User: The surface in question is a patch rich in arginine, with a greasy loop beside it and short strand edges at its border. It belongs to a ferrous iron transporter FeoA-like domain-containing protein from the Terrabacteria group, and an antibody Fv covers it. These are the sequences, target first.
Target: MTLDELPRSGRAMVTGLDASGAARRRLMDLGVLPGVEVTAEGTSPLGDPTAYRVRDTVIALRRVQARGIHVVLWGER
Starting VH and VL: VH: EVQLVQSGAEVKKPGESLKISCKASGYTSTEALYGWVRQMPGKGLEWMGIINPGESRIRYSPSFQGQVTISADKSISTAYLQWSSLKASDTAMYYCARDSAEYLAFAYWGQGTLVTVSS VL: DIQMTQSPSSLSASVGDRVTITCQASQDVGFYLNWYQQKPGKAPKLLIYDADNLETGVPSRFSGSGSGTDFTLTISSLQPEDIATYYCQQMNMFLPATFGQGTKVEIK

Co-folded model of the target and the binder:
């Protein structure tokens, strides 16, 4: 599944990134890496972006960005 | 290439209604956010509000809440800004802007619509 | 509301000078800070998004830095075509977006 499909308060583990170049580097710098847990914290009143917790940091990702992040639900490994 | 083409300049009197448009062409993402920005003569940029046509959601700047209406027609990739009753203080340049859908910034800007409201 | 305060309000510099413009947010905005250039009579143009990412087609003499509340736009070597007003903007969509008041850059 992709990260944009994670419901609020849902927890998942990152398995891969579709992004390349600078976009990929930015995500990796923010801690979005294979094996890392992410939690959906809530969606903007506009319906996009969604806040995700990655370790000790909360980041806002657009749906298009999140759609390029592959995950498995925590406990489905 | 994304292009935003706004409707032409308007000369209006106080109390008149007005609806201006911003048509997007080129790349048409259903997830793009459209913003409206006012620039009064000789002044800086003011964010008026943002619309997400894909989610049918709108957020206004507190300064513009209840003063204007932002809307969109997703089927023709067009955003709108409208006033029910113009004031002389509404005289300004009005820009539409669109994000890339991939990051949180106005990557694309229309040419602006000059609105002049005078007696 | 988040207030964005730019410094200076205007500056005058020579071609080739290093120019620095600062932007201070009244609250922590993370890295969700953009920079725009507006030349007289023209629409604004995005220069920097997410504090330090250069938009496609923007000359490499432009760079951005900062996070939280303090941000900087740098022009490493000012060119005649860089005469413009520069605006910072916070934009994360969880709070109302806001622009700074602008910094007018002129050539001596």
């Amino acid at each position: 599944m992709t990260l944009d499909e994670l419901p609020r308060s849902g927890r998942a583990m990152v398995t891969g990134l579709d992004a390349s170049g600078a976009a990929r580097r930015r995500l990796m710098d923010l801690g979005v890496l294979p094996g890392v847990e992410v939690t959906a914290e809530g969606t903007s009143p506009l319906g996009d972006p969604t806040a995700y917790r990655v370790r000790d940091t909360v980041i806002a990702l657009r749906r298009v960005q999140a759609r390029g992040i592959h995950v498995v639900l925590w406990g489905e490994r | 290439e994304v292009q935003l083409v706004q409707s032409g300049a308007e000369v209006k009197k106080p109390g008149e209604s007005l609806k201006i448009s911003c048509k997007a062409s080129g790349y048409t993402s259903t997830e793009a956010l459209y913003g409206w920005v006012r620039q009064m003569p000789g002044k800086g940029l003011e964010w008026m509000g943002i619309i997400n046509p894909g989610e049918s959601r709108i957020r206004y700047s507190p300064s513009f809440q209840g003063q204007v209406t932002i809307s969109a027609d997703k089927s023709i990739s067009t955003a709108y800004l409208q006033w029910s009753s113009l004031k002389a203080s509404d005289t300004a340049m009005y820009y539409c802007a669109r994000d890339s859908a991939e990051y949180l910034a106005f990557a694309y800007w229309g040419q602006g619509t000059l609105v002049t409201v005078s007696s | 509301d988040i207030q964005m305060t730019q410094s200076p309000s205007s500056l005058s510099a020579s071609v080739g000078d290093r120019v620095t413009i600062t932007c201070q947010a009244s609250q922590d905005v993370g890295f969700y800070l953009n920079w725009y250039q507006q030349k007289p009579g023209k629409a604004p143009k995005l220069l920097i998004y997410d504090a330090d990412n250069l938009e496609t087609g923007v000359p490499s003499r432009f760079s951005g830095s900062g996070s939280g509340t303090d941000f900087t736009l740098t022009i490493s070597s000012l060119q005649p075509e860089d005469i413009a007003t520069y605006y910072c903007q916070q934009m994360n969509m969880f709070l109302p977006a806001t622009f700074g008041q602008g910094t007018k850059v002129e050539i001596k």
What holds the two together?

Reply: Every structure and every binding effect here is computed, not measured, so whether any of these designs really binds is unknown. Residues are numbered straight along each chain. In the model, VH does most of its work around target Arg62, Arg63 and Arg67, using the acids Glu31, Glu55 and Asp99. VH also lies over the target loop from Ser44 to Pro49, where Leu46 is the central greasy contact. VL covers target Leu30 and Ala60 with Phe31 and Tyr32, and the strand edge around Thr43, Thr50 and Ala51 with Phe94.

User: Trial 1 changes VH Asn52 to Leu, in CDR-H2. The Asn side chain hydrogen-bonds to the backbone of target Leu46. Does a greasy side chain do better beside a leucine?

Reply: No, the substitution is inferior by the score, and the parent sequence stays. Leu52 does pack against target Leu46, but the hydrogen bond is gone, and VH Leu33 no longer packs on Arg62. The likely reason is that a nonpolar side chain cannot satisfy the polar loop backbone.

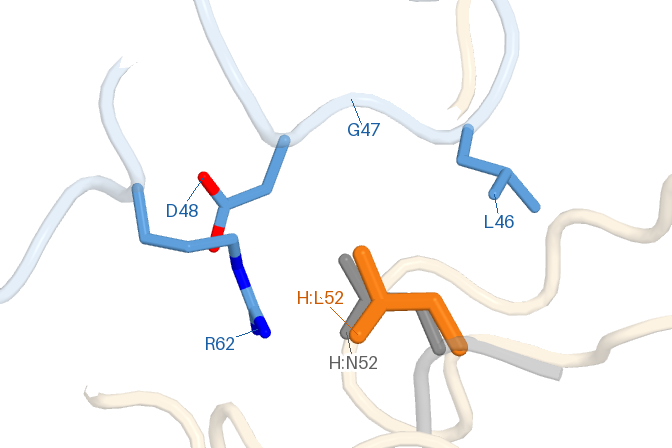
VH Asn52 to Leu near target Leu46, Gly47, Asp48 and Arg62, with the old side chain gray, the new one orange and the target blue. The close-ups each come from a single predicted structure, whose polar contacts are dashed; some don't hold up in repeat predictions, and the text doesn't count them.

User: Trial 2 combines three substitutions: VH Asp99 to Glu, VH Leu104 to Ile and VL Asp50 to Gly. Asp99 forms a salt bridge with target Arg62, Leu104 packs on Pro49 and Arg62, and Asp50 only grazes Arg26. What happens?

Reply: Predicted affinity decreases, so none of the three is kept. Glu99 still pairs with Arg62, while Ile104 touches Pro49 and Ala60 instead of Arg62. VL Phe31 also loses its packing on target Leu30. That loss may contribute, but the trial cannot say which substitution is responsible.

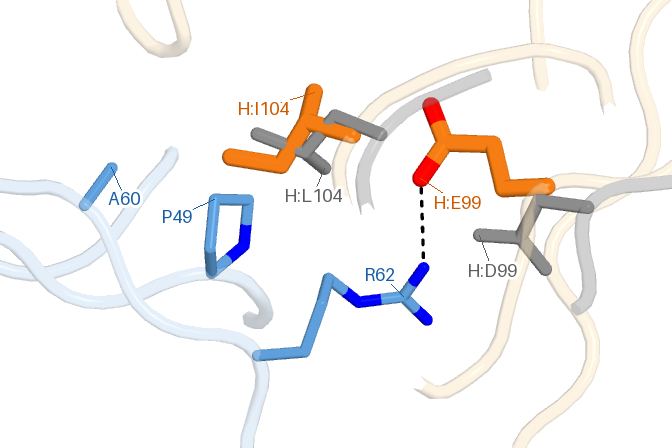
VH Leu104 to Ile and VH Asp99 to Glu, shown with target Pro49, Ala60 and Arg62.

User: Trial 3 is VL Asp52 to Ser, in CDR-L2. Asp52 has no lasting contact with the target, though Arg26 is the nearest feature of note. Does removing the charge matter?

Reply: Hardly: the modelled interaction is about as strong as before, and the parent sequence is retained. Ser52 makes no lasting contact either. Swapping one idle side chain for another probably leaves little to gain or lose.

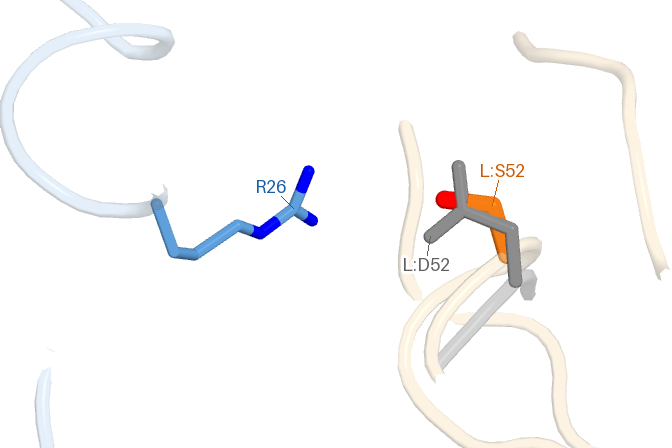
VL Asp52 to Ser, with target Arg26.

User: Trial 4 returns to VL position 50, this time alone, with Asp50 to Pro. The Asp makes only marginal contact with target Arg26. Is the acid needed?

Reply: Apparently not much, since predicted affinity is essentially unchanged; Asp50 remains in the parent sequence. Pro50 does not touch the target, but VL Tyr49 now hydrogen-bonds to Arg26. Against that, VH Glu31 comes close to target Asp48, an unfavorable meeting of like charges. These shifts may roughly cancel.

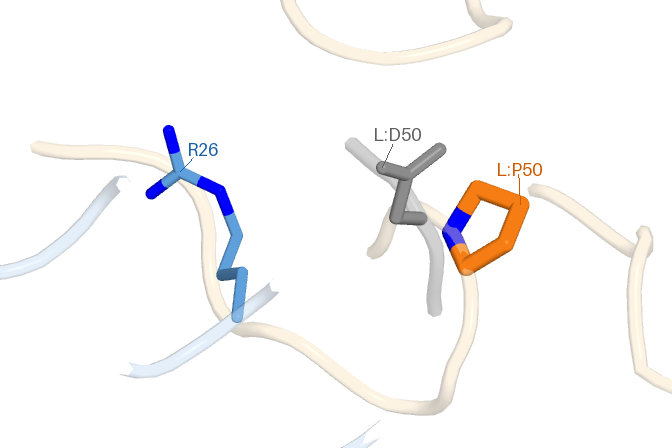
VL Asp50 to Pro, with target Arg26.

User: Trial 5 makes three substitutions together: VH Leu33 to Asp, VH Asp99 to Tyr and VL Asp52 to Asn. Leu33 packs on target Arg62, Asp99 forms a salt bridge with the same arginine, and Asp52 has no lasting contact. Can an acid at 33 stand in for the one removed at 99?

Reply: The prediction says no: the combination is far inferior by the score, and the parent sequence stands. The model does not settle on a trustworthy placement for this variant, so there are no new contacts to interpret. Losing the acid at 99 opposite an arginine is a plausible cause, but the three changes cannot be separated.

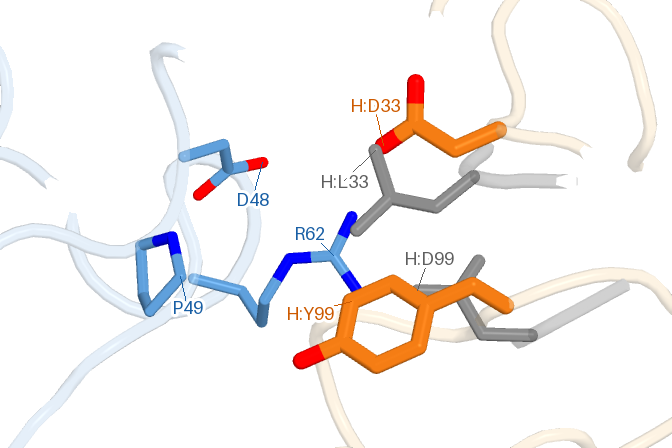
VH Leu33 to Asp and VH Asp99 to Tyr, laid onto the earlier design's pose, with target Asp48, Pro49 and Arg62.

User: Trial 6 also has three: VH Arg57 to Lys, VH Tyr103 to Phe and VL Phe31 to Tyr. Arg57 hydrogen-bonds to the backbone of target Pro45 and packs on Leu46 and Gly47. Tyr103 makes slight contact with Arg62, and VL Phe31 packs on Leu30. Where does this land?

Reply: The modelled interaction gets stronger, and all three substitutions enter the parent sequence. Lys57 keeps only the packing on Leu46. The backbone of Phe103 now hydrogen-bonds to Arg62, VL Tyr31 packs on both Arg26 and Leu30, and VH Glu31 gains a salt bridge with Arg63. The added contacts with arginines probably outweigh what Lys57 gives up, though no single change can claim the gain.

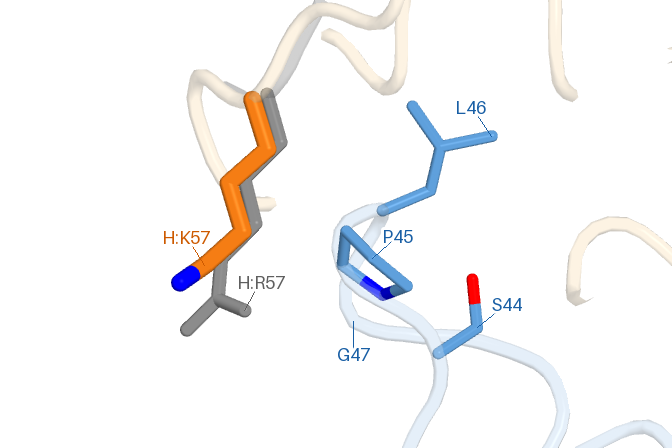
VH Arg57 to Lys, with target Ser44, Pro45, Leu46 and Gly47.

User: Trial 7 goes back to VH Asn52, now to Tyr. The Asn still holds the backbone of target Leu46 through its side chain. Could a large aromatic residue with a hydroxyl group offer both packing and polarity?

Reply: It offers both in the model, yet predicted affinity decreases sharply, and Asn52 stays. Tyr52 packs on Leu46 and Asp48 and hydrogen-bonds to Arg63. However, the bond to the Leu46 backbone disappears, Leu33 loses its packing on Arg62, and Glu31 sits near the like-charged Asp48. As with Leu at this position, the lost backbone hydrogen bond is a likely part of the cost.

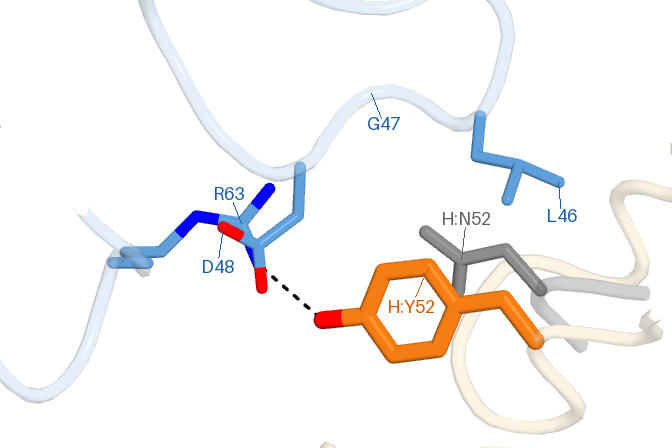
VH Asn52 to Tyr, with target Leu46, Gly47, Asp48 and Arg63.

User: Trial 8 pairs VH Leu33 to Ser with VH Ala101 to Val. Leu33 packs on target Arg62, and Ala101 makes light contact with Arg62 and Val64. Does shrinking one side chain while enlarging another pay off?

Reply: The two versions come out nearly level by the score, so the parent sequence does not change. Ser33 loses its hold on the target, while Val101 packs on Val64. Elsewhere, VL Met93 picks up Arg62, and Glu31 loses its backbone hydrogen bond to that residue. The greasy contact gained at Val64 may offset the one lost at 33, but the pair hides the individual effects.

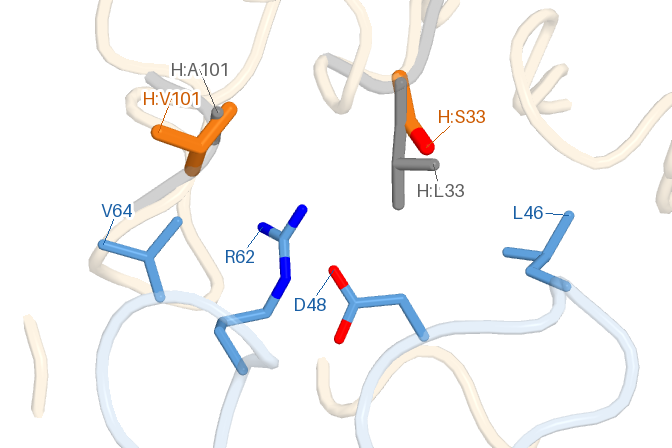
VH Ala101 to Val and VH Leu33 to Ser, with target Leu46, Asp48, Arg62 and Val64.

User: Trial 9 joins VH Ile58 to Asp with VL Tyr31 to Glu. Ile58 just reaches target Leu46, and Tyr31 packs on Arg26 and Leu30. With Arg26 so near, could Glu31 be useful?

Reply: The prediction does not favor it: the double substitution is inferior by the score, and neither change is carried forward. VL Glu31 makes no lasting contact, even with Arg26, and Asp58 touches Leu46 as lightly as Ile58 did. VL Asp50 does begin to pack on Arg26. Loss of the aromatic packing at VL 31 is the clearest likely cost, although Asp58 could also contribute.

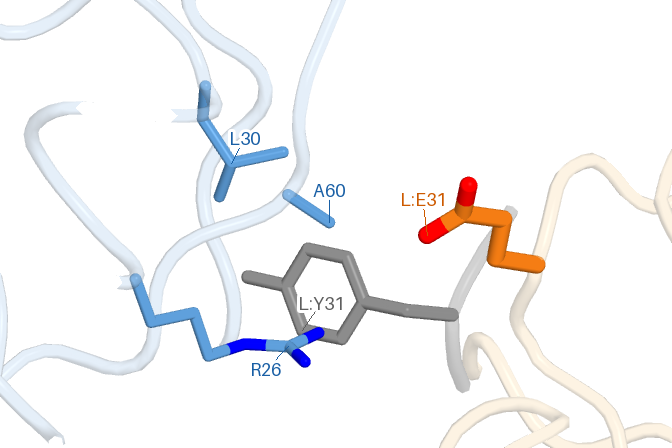
VL Tyr31 to Glu, with target Arg26, Leu30 and Ala60.

User: Trial 10 is VH Phe103 to Val, in CDR-H3. Phe103 hydrogen-bonds to target Arg62 through its own backbone. Does the ring matter?

Reply: Not noticeably: predicted affinity holds steady, and Phe103 is kept. Val103 makes the same backbone hydrogen bond to Arg62. Because that bond does not come from the side chain, it can plausibly survive the swap.

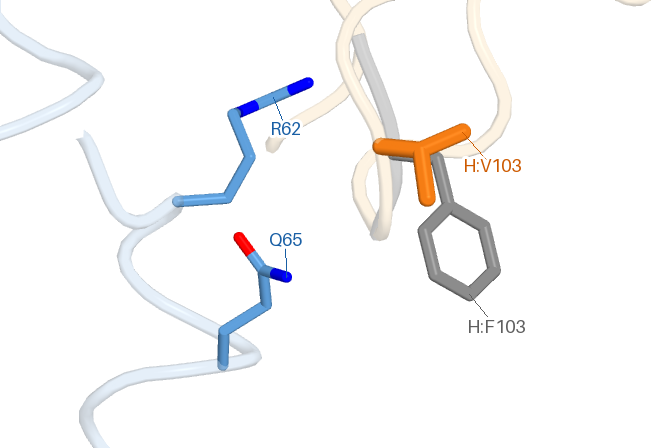
VH Phe103 to Val, with target Arg62 and Gln65.

User: Trial 11 tests VH Leu33 to Phe by itself. Leu33 packs on target Arg62. What does an aromatic ring do there?

Reply: The modelled interaction gets stronger, so Phe33 joins the parent sequence. Phe33 packs on Leu46 and Asp48 as well as Arg62. A ring of this size probably covers both the greasy loop residue and the flat face of the arginine better than Leu does.

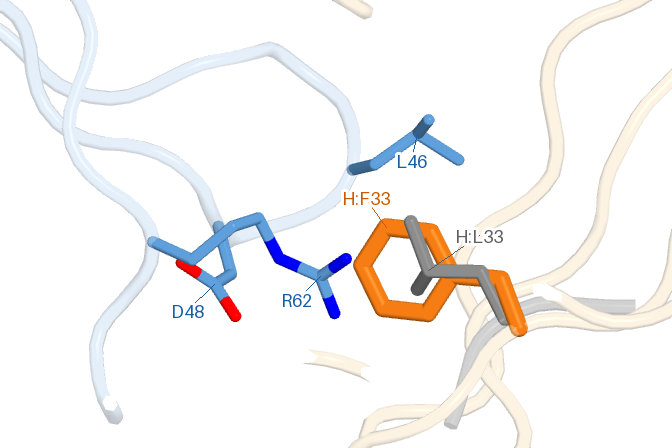
VH Leu33 to Phe, with target Leu46, Asp48 and Arg62.

User: Trial 12 combines VH Phe106 to Tyr with VL Met93 to Gly. Phe106 has no lasting target contact. Met93 hydrogen-bonds to Ser44 through its backbone and packs on Leu46, Pro49 and Arg62. Is that packing expendable?

Reply: In this combination it seems to be: the pair is superior by the score, and both substitutions are adopted. Gly93 keeps the backbone hydrogen bond to Ser44 but loses all the side-chain packing, and VH Leu104 also lets go of Pro49. The backbone of Phe103 hydrogen-bonds to Arg62, while Tyr106 still does not touch the target. These contacts do not really explain the gain, nor do they show which change brings it.

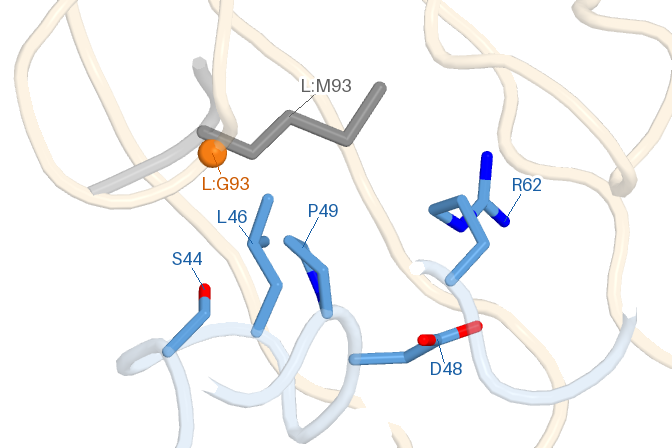
VL Met93 to Gly, with target Ser44, Leu46, Asp48, Pro49 and Arg62.

User: Trial 13 has three substitutions: VH Glu31 to Asp, VH Phe103 to Tyr and VL Ala51 to Leu. Glu31 forms salt bridges with target Arg63 and Arg67, plus a backbone hydrogen bond to Arg62. Phe103 has its own backbone bond to Arg62, and Ala51 touches nothing steadily. Does the shorter acid still serve?

Reply: It seems to, as the score barely separates this variant from the parent sequence, which is retained. Asp31 keeps both salt bridges and the backbone bond, and adds packing on Val64. Tyr103 preserves its backbone bond, and VL Leu51 just brushes Arg26. Keeping the negative charge at 31 probably explains much of the tolerance.

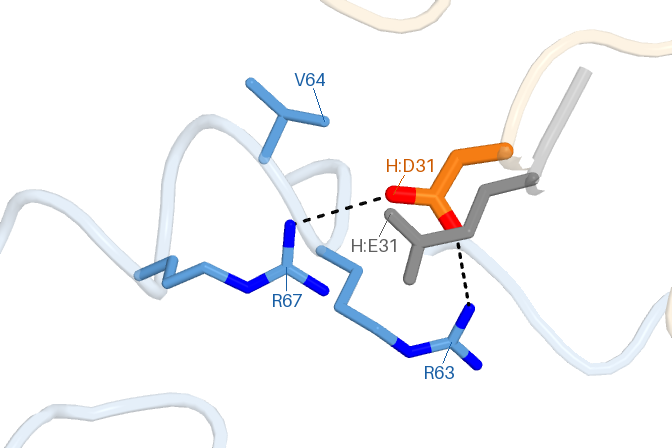
VH Glu31 to Asp, with target Arg63, Val64 and Arg67.

User: Trial 14 takes VH Phe33 to Trp. Phe33 packs on target Leu46, Asp48 and Arg62. Is a still larger ring better?

Reply: Predicted affinity drops by a large margin, so Phe33 stays. On paper Trp33 touches more, adding Pro49 to the same three residues, while Glu55 packs on Gly47 and Leu104 on Pro49. The contacts alone therefore do not explain the fall. Excess bulk is a reasonable suspicion, no more.

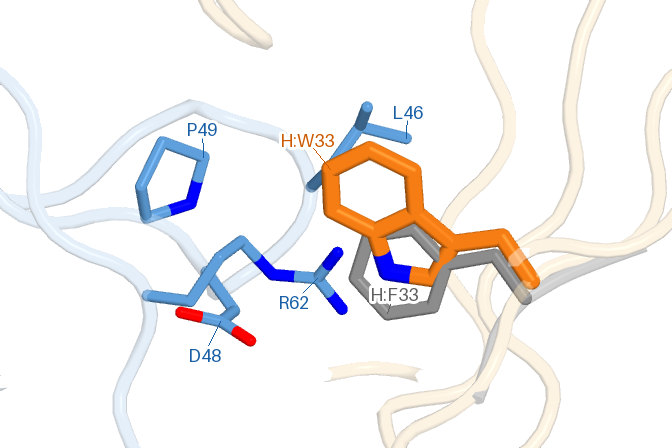
VH Phe33 to Trp, with target Leu46, Asp48, Pro49 and Arg62.

User: Trial 15 tries VH Phe33 to His, a smaller ring with polar character. The Phe contacts are the same three: Leu46, Asp48 and Arg62. Does the polarity help?

Reply: It brings no clear change in predicted affinity, and Phe33 remains. His33 packs on the same three residues and adds a hydrogen bond to Arg62, while Leu104 regains Pro49. A compact aromatic ring seems to be what matters, with the extra polar contact adding little.

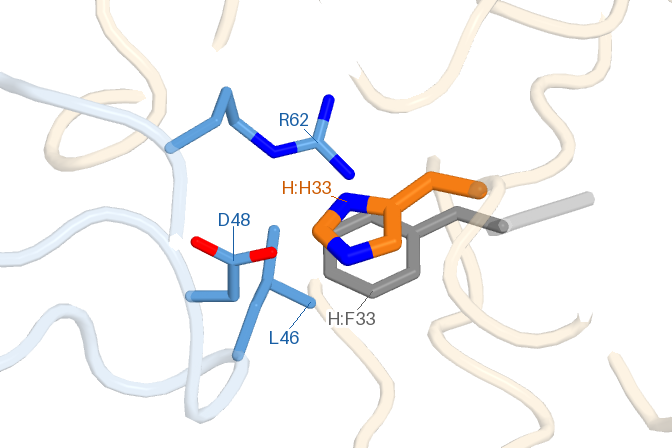
VH Phe33 to His, with target Leu46, Asp48 and Arg62.

User: Which design is best overall, then, and what does this target want from a binder?

Reply: The best is the parent sequence as it stands after trial 12. It carries VH Leu33 to Phe, Arg57 to Lys, Tyr103 to Phe and Phe106 to Tyr, with VL Phe31 to Tyr and Met93 to Gly. It is far superior to the start by the score, and its interface is modelled with confidence.
Final VH and VL: VH: EVQLVQSGAEVKKPGESLKISCKASGYTSTEAFYGWVRQMPGKGLEWMGIINPGESKIRYSPSFQGQVTISADKSISTAYLQWSSLKASDTAMYYCARDSAEFLAYAYWGQGTLVTVSS VL: DIQMTQSPSSLSASVGDRVTITCQASQDVGYYLNWYQQKPGKAPKLLIYDADNLETGVPSRFSGSGSGTDFTLTISSLQPEDIATYYCQQMNGFLPATFGQGTKVEIK

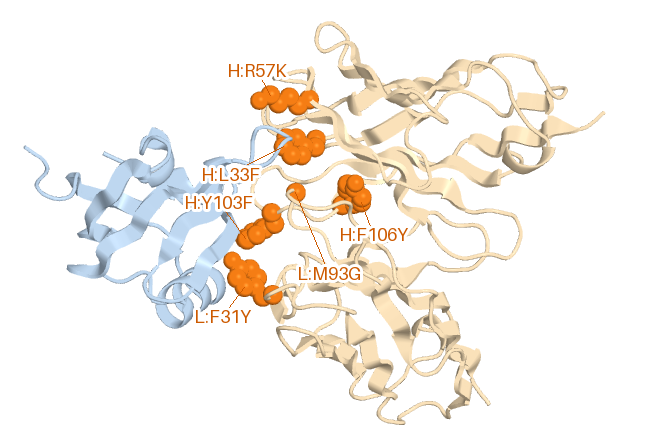
The whole final complex, with the target pale blue, the binder pale orange and the side chains that differ from the start as orange spheres.

The predictions favor acids facing the arginines. VH position 31 appears to accept Glu or Asp opposite target Arg63 and Arg67, and VH Glu55 and Asp99 pair with Arg63 and Arg62. At VH 33, a compact aromatic such as Phe or His is favored over Leu, while Trp is strongly disfavored. VH 52 wants Asn, whose side chain holds the Leu46 backbone; both Leu and Tyr lose that bond and fare worse.

On VL, an aromatic at 31 looks preferable to an acid, even beside Arg26, though that evidence comes from combined substitutions. Tyr32 and Phe94 remain throughout, covering Ala60 and the strand edge, but no trial tests them. Gly at VL 93 is acceptable in its winning combination, and VH 103 tolerates Val as its backbone does the bonding. VL 50 and 52 tolerate the loss of their acids when changed singly in the starting design, although both reach Arg26 in the final model. What to avoid is bulk at VH 33 or 52, and the assumption that more contacts always mean stronger predicted binding.